The target is a DUF4154 domain-containing protein from Geobacteraceae.

Target sequence: MRRVAAGIVMLLLGYTPVYAEATEYQIKAAMLANFALFVDWPPAAFSTAESPFVACVLGEDPFGPWLKHELGERVGSRRVEIRHLEKAEDAPECHLVFICRSEQPRLKQMLTSLSKTGVLIVGESSDVTDFCRNGGMIGFVMEGRKVRFKLNANAVAKAGLKIDSKLKRVSGSTECGEGR

Starting nanobody, numbered sequentially along the chain: QVQLVESGGGSVQAGGSLRLSCAASGKLSDYLTLGWFRQAPGKEREGVAALLKLFGLTYYADSVKGRFTVSLDNAKNTVYLQMNSLKPEDTALYYCAAVDDPGILGPRPSDFDYWGQGTQVTVSA

The two are predicted to dock like this:
Amino acid sequence: MRRVAAGIVMLLLGYTPVYAEATEYQIKAAMLANFALFVDWPPAAFSTAESPFVACVLGEDPFGPWLKHELGERVGSRRVEIRHLEKAEDAPECHLVFICRSEQPRLKQMLTSLSKTGVLIVGESSDVTDFCRNGGMIGFVMEGRKVRFKLNANAVAKAGLKIDSKLKRVSGSTECGEGR
Amino acid sequence: QVQLVESGGGSVQAGGSLRLSCAASGKLSDYLTLGWFRQAPGKEREGVAALLKLFGLTYYADSVKGRFTVSLDNAKNTVYLQMNSLKPEDTALYYCAAVDDPGILGPRPSDFDYWGQGTQVTVSA
Repeated sequence: MRRVAAGIVMLLLGYTPVYAEATEYQIKAAMLANFALFVDWPPAAFSTAESPFVACVLGEDPFGPWLKHELGERVGSRRVEIRHLEKAEDAPECHLVFICRSEQPRLKQMLTSLSKTGVLIVGESSDVTDFCRNGGMIGFVMEGRKVRFKLNANAVAKAGLKIDSKLKRVSGSTECGEGR
Repeated sequence: QVQLVESGGGSVQAGGSLRLSCAASGKLSDYLTLGWFRQAPGKEREGVAALLKLFGLTYYADSVKGRFTVSLDNAKNTVYLQMNSLKPEDTALYYCAAVDDPGILGPRPSDFDYWGQGTQVTVSA
């Protein structure tokens, strides 16, 4: 019997511990919102001037309410649309894709399917080096109680995306895995 | 070499309010996390609130949520702790702390590098 089925137990007991402590996913959601602000997409990534900024969550969504809360209604001049996807094939027009931990067993396949111009690929792989080698762009890493991320600048540039220098400095090492 | 100076402590009756200030000076990072901690007599120092400057994210201990608010004046590099509906249990020495790291989950004293001298808050029944 798992205490982690506790999502049900927490609901049954009326607990509200989710908002009581800042969570890993509250911080990750805030970081994703900042990635959307500090990365520039080429105009060709959007079908029209009215096309939304599309943030996709691929797999079992860990964010609860925080992703919508942190992204808000707009990124720049564009409305925000959040899509929840089970398969990479369902992600046409995504501008930002968050690959959930649940997708770890199929990560390489997912990354290959998502590799195209205008898509920022963010993940939380247990092996961030492998994530980057296979085309992942921003990998979250837990260092004790700290949420950090690694940046694959080459993969970002190959996707036609441009990164603000503030984001590069926050990532510490610019390498995601081994790189040149 | 960040220097932190707290002010605004004092004595107040239960139900009252105080506003603590923490002025940060020296070579400051854009990625600074600022925290408020407190230590009551005979107790360990505990995290009260934190502000992750770059991401605009705040944290509060359960015991103060809804009563305390942290905010930042970027022009003055000053973080504030607005304390409302004060209780005798809030009596403590309050510290401002900082670390050049934007990704900290909840404030623990061991995560912070720079500390102020503390300012006393006393709440009488």

All the structures and binding changes here came from a computer model of the interface, and none was measured.

The first step was G106R, in the binder's CDR3, and the computed binding was about the same as the starting design's. The model could not place the nanobody on the target with confidence either before or after, so there were no dependable contacts to compare. A long, positively charged side chain here offered no evident help, and the starting design remained the current lead.

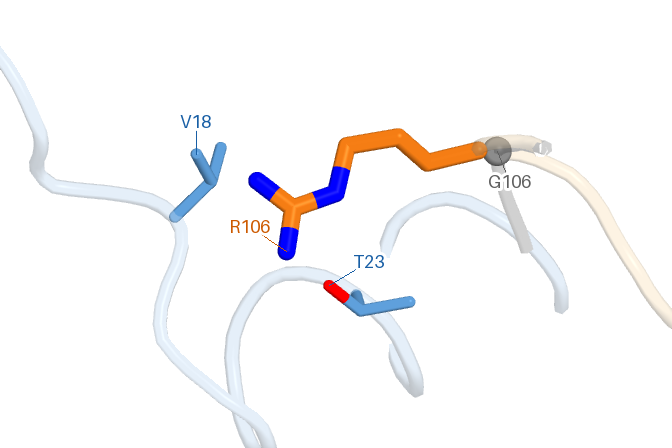
G106R near target V18 and T23, with the old binder laid onto the new pose, the old side chain in gray, the new one in orange and target residues in blue. Dashes in these pictures mark polar contacts in a single prediction; a bond that most other predictions lack is treated as absent in the text.

With G106E, the complex was predicted to bind more tightly than the current lead. The nanobody now took up a defined pose, in which E106 formed a salt bridge and a backbone hydrogen bond with R145, on a target loop. Glycine has no side chain to offer an arginine, and the arginine just tried had the same charge as this partner, so the negative charge probably made the difference. G106E was carried forward.

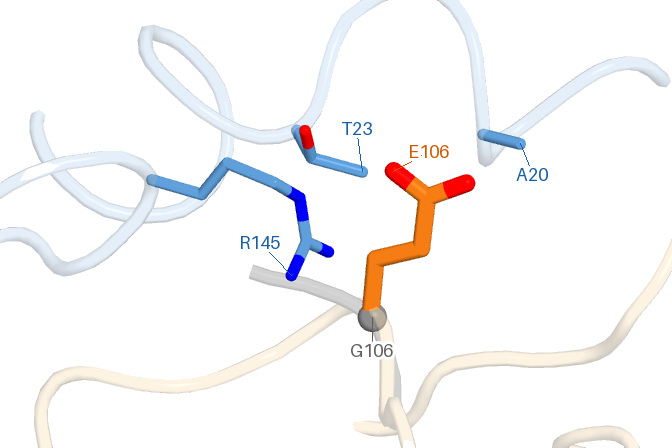
G106E with target A20, T23 and R145.

The L105I variant, changing the neighboring CDR3 residue, was predicted to bind worse and was dropped. L105 had rested against T23 and I27 on a target helix. Isoleucine kept both, also reached E24, R145, K146 and V147, and made a backbone-to-backbone hydrogen bond with R145. These contacts don't explain the decline, which is a useful reminder that touching more of the target need not mean binding it better.

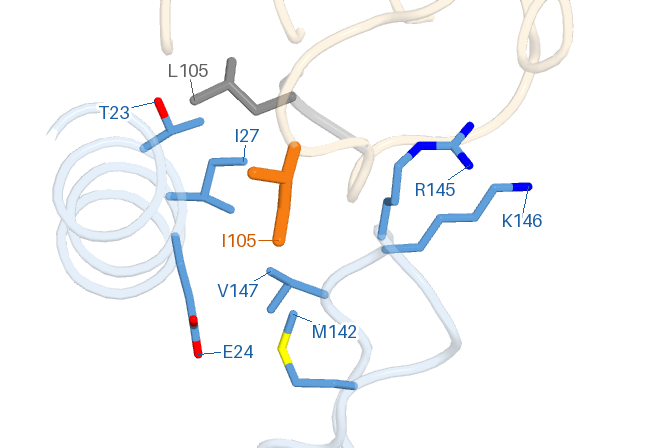
L105I among target T23, E24, I27, R145, K146 and V147.

In the F55I variant, the binder's modelled hold on the target was weaker. F55, in CDR2, had lain against the target's helical residues A30, M31 and N34, and with isoleucine the model no longer settled on a reliable pose. Both side chains are hydrophobic, so the likely issue was shape: a broad, flat ring can cover a stretch of helix that a shorter, branched side chain cannot. F55 stayed.

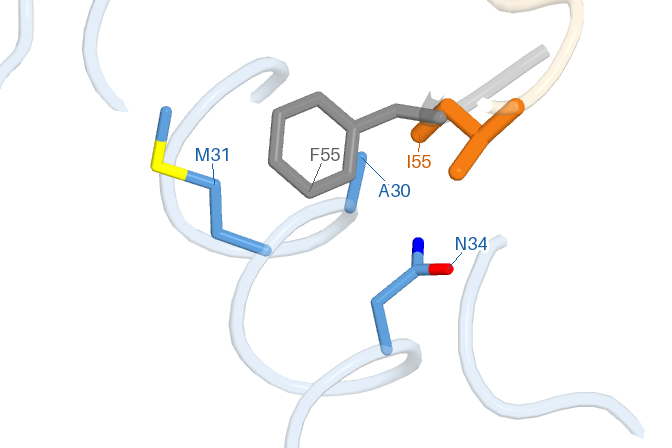
F55I beside target A30, M31 and N34, with the variant laid onto the earlier design's pose.

For L105A, the predicted affinity declined. Cutting the side chain back to a methyl group took away the bulk that had met target T23 and I27, and the placement of the whole nanobody became uncertain. Position 105 seemed to need a sizeable hydrophobic group, although the isoleucine result showed that size alone was not enough. The current lead kept its leucine.

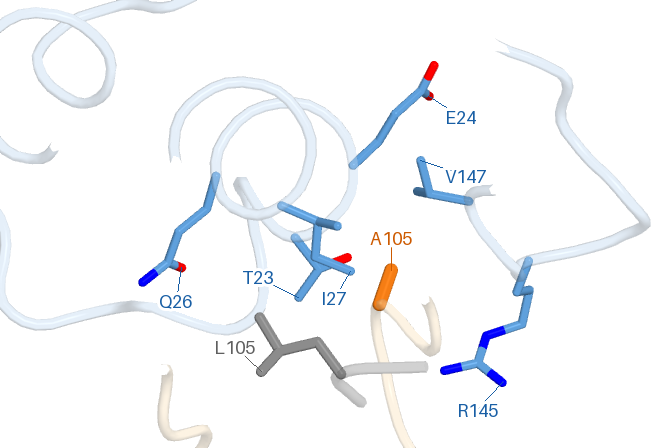
L105A near target T23, I27, R145 and V147, with the variant laid onto the earlier design's pose.

Introduced into CDR1, Y31F was a predicted setback for binding. The binder's Y31 had leaned on R169 and V170, in a helix near the target's C-terminus, whereas the phenylalanine variant had no trustworthy pose. The two residues differ only by a hydroxyl. Its polarity may suit the surroundings of an arginine, but no hydrogen bond to the target was seen, so the cause remained unclear. Y31 was retained.

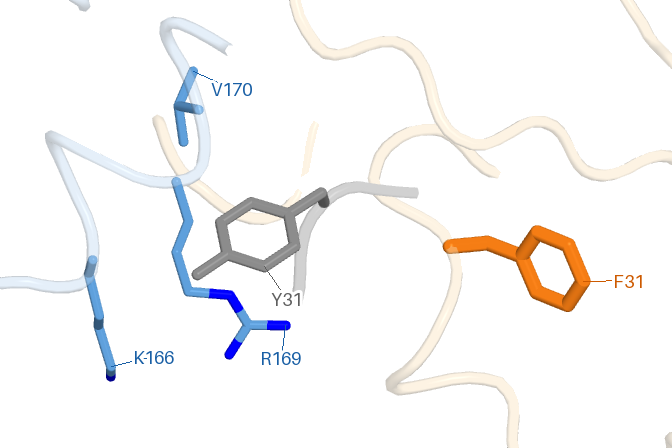
Y31F near target K166, R169 and V170, with the variant laid onto the earlier design's pose.

The next step combined L57S/R108T, and computed binding was essentially unaltered. In CDR2, L57 had packed against target Q26, I27 and A30, while the smaller serine only grazed Q26, A30 and E70. In CDR3, R108 had pressed against target R145, putting two positive charges close together, and threonine made no consistent contact. E106 also lost its backbone hydrogen bond to R145. Relief of repulsion may have offset the lost contacts, or neither position may have mattered much. The paired test could not tell, and neither mutation was kept.

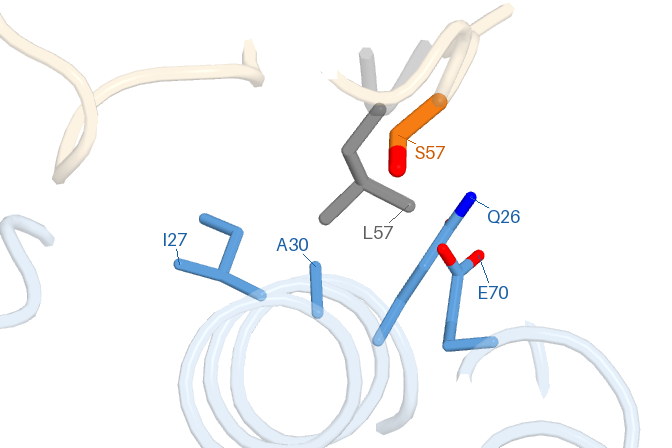
L57S with target Q26, I27, A30 and E70.

With G103A, the complex was predicted to bind about as tightly as the current lead. This CDR3 residue made a backbone-to-backbone hydrogen bond with V147, on a target strand. Alanine preserved that bond and added some packing on V147, while binder L54 lost touch with target F38 and binder L57 with target A30. A main-chain bond needs no particular side chain, which may be why the methyl group was tolerated. Glycine stayed.

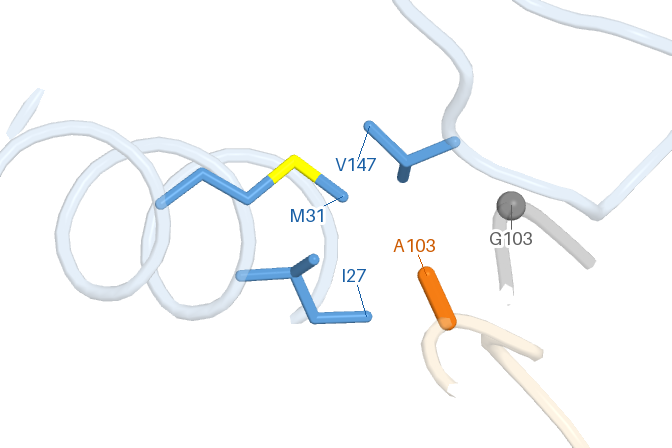
G103A with target I27, M31 and V147.

The R108V variant brought no predicted gain and no loss. Valine removed the like-charge pairing with target R145 and only brushed that residue. The pose shifted, however, and the binder gave up L54's contact with F38, D101's salt bridge to K146 and E106's backbone hydrogen bond to R145. Together with the threonine variant, this suggested that removing the awkward-looking charge was no easy route to improvement. R108 remained.

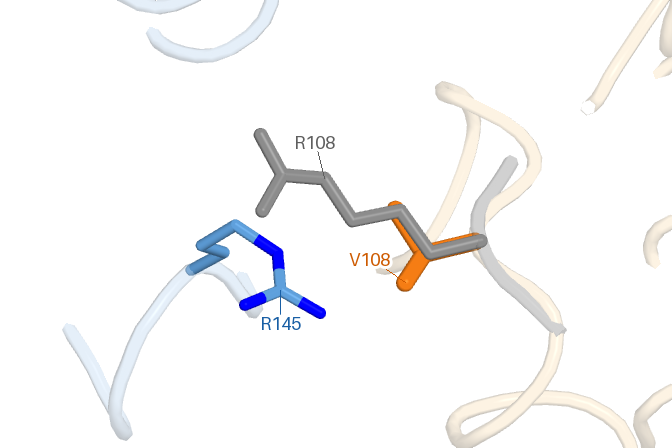
R108V beside target R145, with the old binder laid onto the new pose.

In the P102F/L105I variant, the binder's computed hold on the target was stronger. P102, in CDR3, had only skimmed target M31 and V170. Phenylalanine packed against both, as well as R148 and F149, and made a backbone hydrogen bond with R148. I105 kept leucine's contacts with T23 and I27, added E24, R145 and V147, and formed backbone hydrogen bonds with R145. The pose moved, with binder D101 settling against K146 and Y31 leaving R169.

Since L105I alone had done worse, the gain probably depended on the change at 102, either by itself or in combination. Replacing proline frees a backbone NH and loosens the loop's geometry, which could have let CDR3 fit the target strand better. Both mutations entered the current lead.

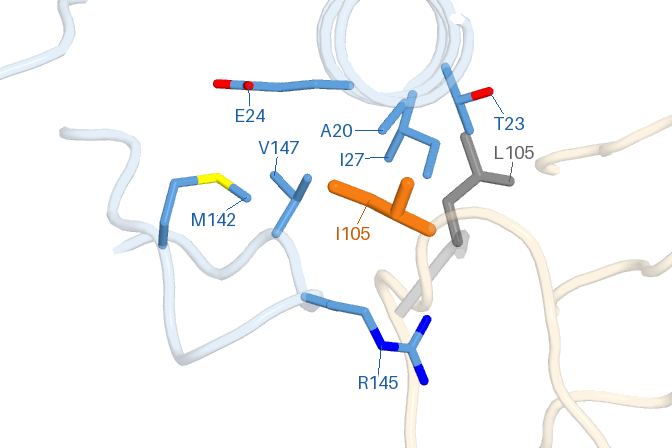
L105I, from the P102F/L105I variant, among target T23, E24, I27, R145 and V147.

For P107H, the predicted affinity fell. Neither proline nor histidine held a steady contact with the target at this CDR3 position. Elsewhere, Y59 gained a contact with target A22 and E106 gained a salt bridge to R145, but F102 came away from F149 and I105 from T23. The effect was presumably indirect, with this proline helping to shape the loop so that its neighbors could pack. P107 was kept.

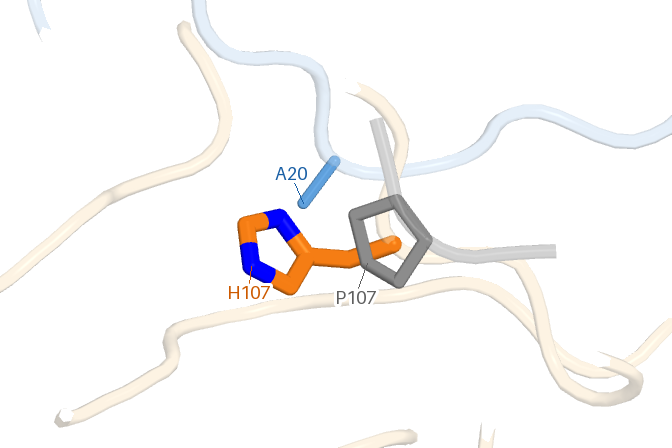
P107H near target A20.

Introduced together, F102L/I105V amounted to a modelled setback for binding. Leucine at 102 retained the backbone hydrogen bond with target R148 and the contact with V170, but no longer packed on M31, R148 or F149. Valine at 105 kept I27, R145 and the backbone-to-backbone bond, while losing T23, E24 and V147. The loss at 105 was consistent with the earlier alanine result, but with two side chains shrinking at once, neither could be singled out. The pair was discarded.

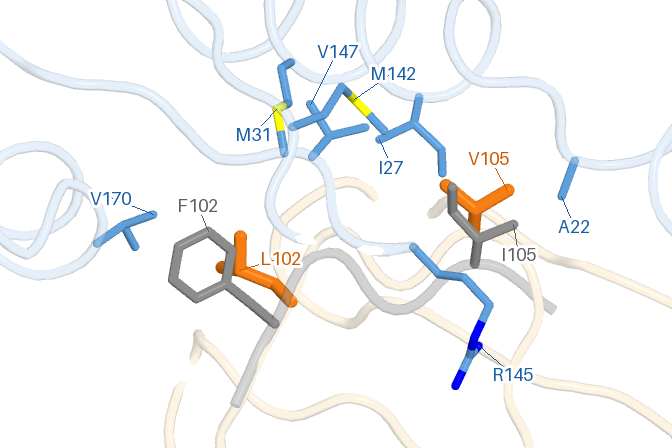
F102L/I105V with target I27, M31, R145, V147 and V170.

Computed binding for D30I/Y59F was about level with the current lead. In CDR1, D30 had no lasting target contact, and isoleucine made only a glancing one with R169. In CDR2, Y59 had rested on target Y19, whereas phenylalanine lay against Q26 and I27. Binder F102 also lost its contact with F149. The extra hydrophobicity appeared to trade contacts without a net benefit, and neither mutation was carried forward.

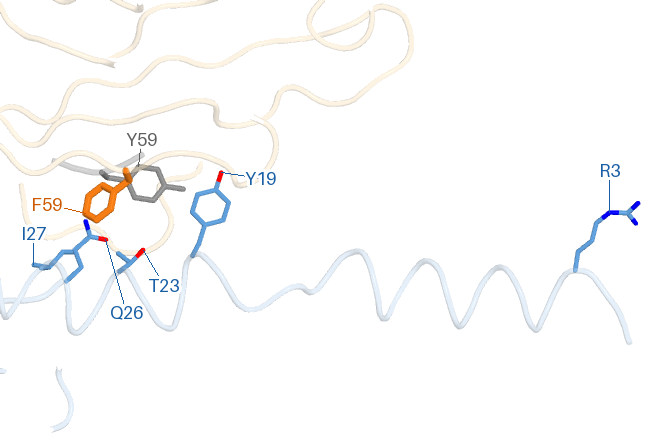
Y59F, from the D30I/Y59F variant, with target Y19, T23, Q26 and I27.

With F102N, the complex was predicted to bind more tightly than the current lead. Of phenylalanine's contacts with target M31, R148, F149 and V170, asparagine kept only V170, and the backbone hydrogen bond with R148 disappeared too. The pose shifted, though. Binder Y31 returned to R169, L52 came to rest on I27, and D111 formed a salt bridge with K146, while D101 stopped packing on that lysine.

So the aromatic ring was not essential. A small polar residue may have let the surrounding loops seat better, and asparagine accommodates turn geometries that leucine and phenylalanine adopt less readily. The local contacts alone did not account for the gain. N102 became part of the current lead.

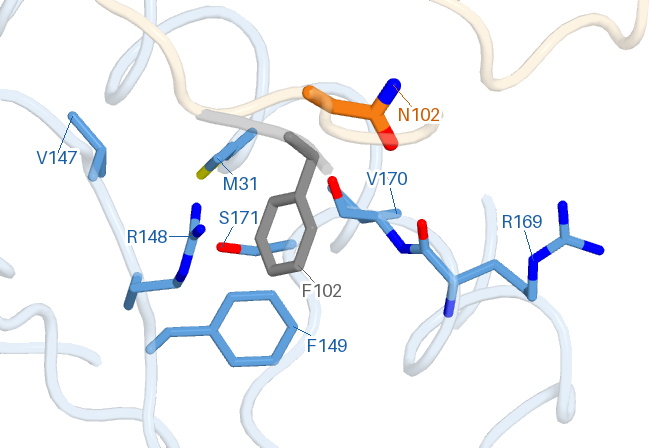
F102N with target M31, R148, F149, R169 and V170.

The F55K variant was predicted to bind far worse and was dropped. In the current lead, F55 spanned target A30, M31, N34 and V170. Lysine kept only A30 from that set and reached toward E70, packing on it and hydrogen bonding to its backbone. The pose moved, and binder L52 lost I27. A slender, charged side chain was evidently a poor substitute for a ring on this largely nonpolar patch, even with a new hydrogen bond.

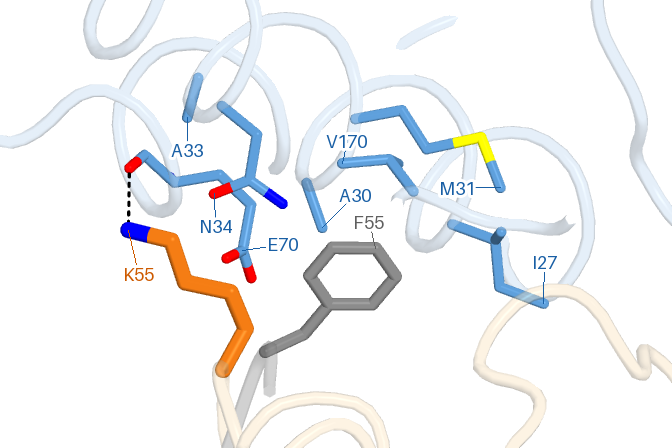
F55K with target A30, M31, N34, E70 and V170.

In the D100Y variant, the binder's predicted hold on the target was weaker. D100, in CDR3, had formed a salt bridge with target R169, and tyrosine found no stable contact in its place. Aromatic rings can stack on arginine, but this one did not, so the loss of the charge pair was the simplest explanation. D100 stayed.

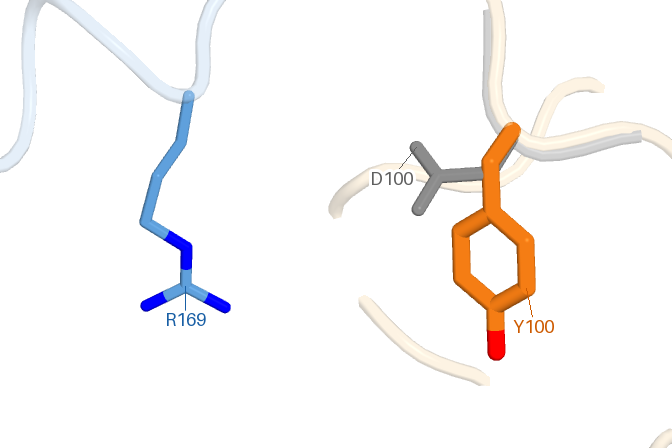
D100Y beside target R169.

For F55M/D101F, the computed affinity dropped steeply. Methionine at 55 touched only A30 out of the ring's former partners. D101, in CDR3, had formed salt bridges with K146 and R148 on the target strand, while phenylalanine there packed against N34, F38, L167 and V170 instead. In the shifted pose, binder I105 gained I27, but L52 lost it and I104 lost K146. Either mutation could have been costly, since one removed the ring and the other the charge pairs. Neither was adopted.

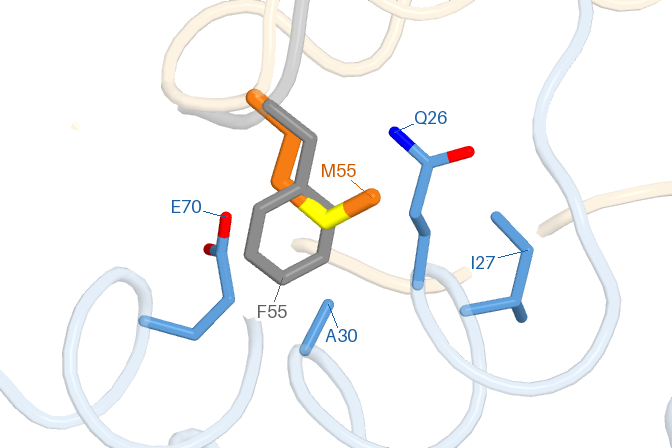
F55M, from the F55M/D101F variant, near target Q26, I27, A30 and E70, with the old binder laid onto the new pose.

Introduced on its own, D101Y was a large predicted setback. Tyrosine packed against target K146, R148 and S171 and hydrogen bonded to the backbone of V147, and binder I105 picked up I27. None of this made up for the missing salt bridges to K146 and R148. With F55 intact, this step showed that replacing D101 was damaging by itself, most likely because the two basic residues favored a negative partner. The aspartate was kept.

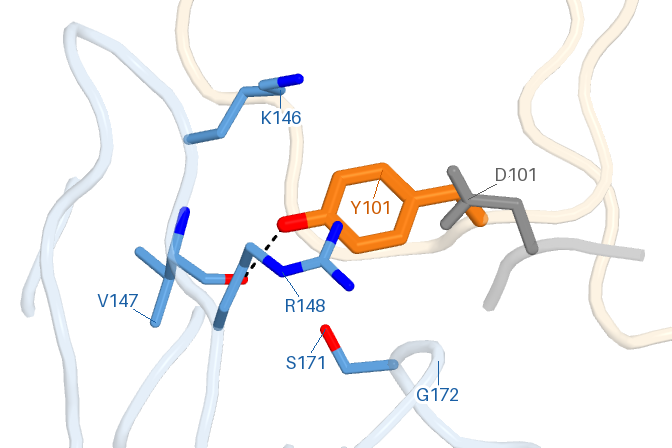
D101Y with target K146, V147, R148 and S171.

The best design overall was the one reached with F102N, carrying P102N/L105I/G106E relative to the start. It was predicted to bind far better than the starting nanobody, with moderate confidence in the modelled interface.

Final sequence: QVQLVESGGGSVQAGGSLRLSCAASGKLSDYLTLGWFRQAPGKEREGVAALLKLFGLTYYADSVKGRFTVSLDNAKNTVYLQMNSLKPEDTALYYCAAVDDNGIIEPRPSDFDYWGQGTQVTVSA

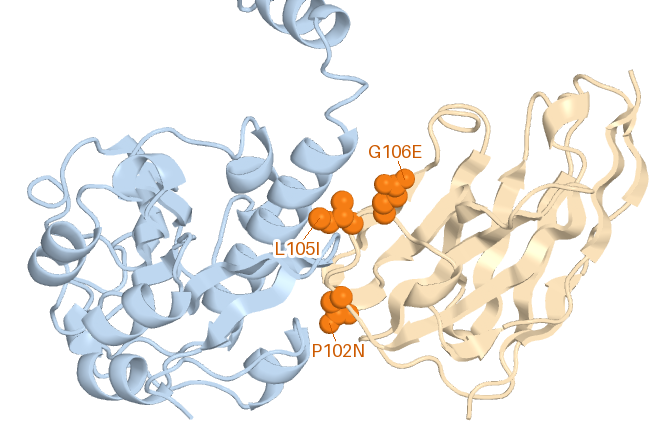
The whole final complex, with the target in pale blue, the binder in pale orange and the side chains that differ from the start as orange spheres.

For this target, the predictions favored a CDR3 that met the basic surface with acidic side chains: E106 for target R145, D101 for K146 and R148, and D100 for R169. D111 also paired with K146, though it was never varied. Swapping D100 or D101 for an aromatic residue was unfavorable, especially at 101, and arginine at 106 brought nothing.

The same loop also engaged the target's main chain, through binder G103 to V147 and I105 to R145. The models favored a large aliphatic residue at 105, with isoleucine succeeding only alongside a change at 102. Asparagine did best at 102, and proline was preferred to histidine at 107.

Outside CDR3, the predictions favored the ring of F55 over target A30, M31, N34 and V170, and Y31, hydroxyl included, against R169. Every variant that replaced either one fared worse. Binder positions 30, 57, 59, 103 and 108 looked more forgiving, though some were only changed in pairs. The main thing to avoid was giving up the salt bridges or the F55 ring in exchange for new contacts elsewhere.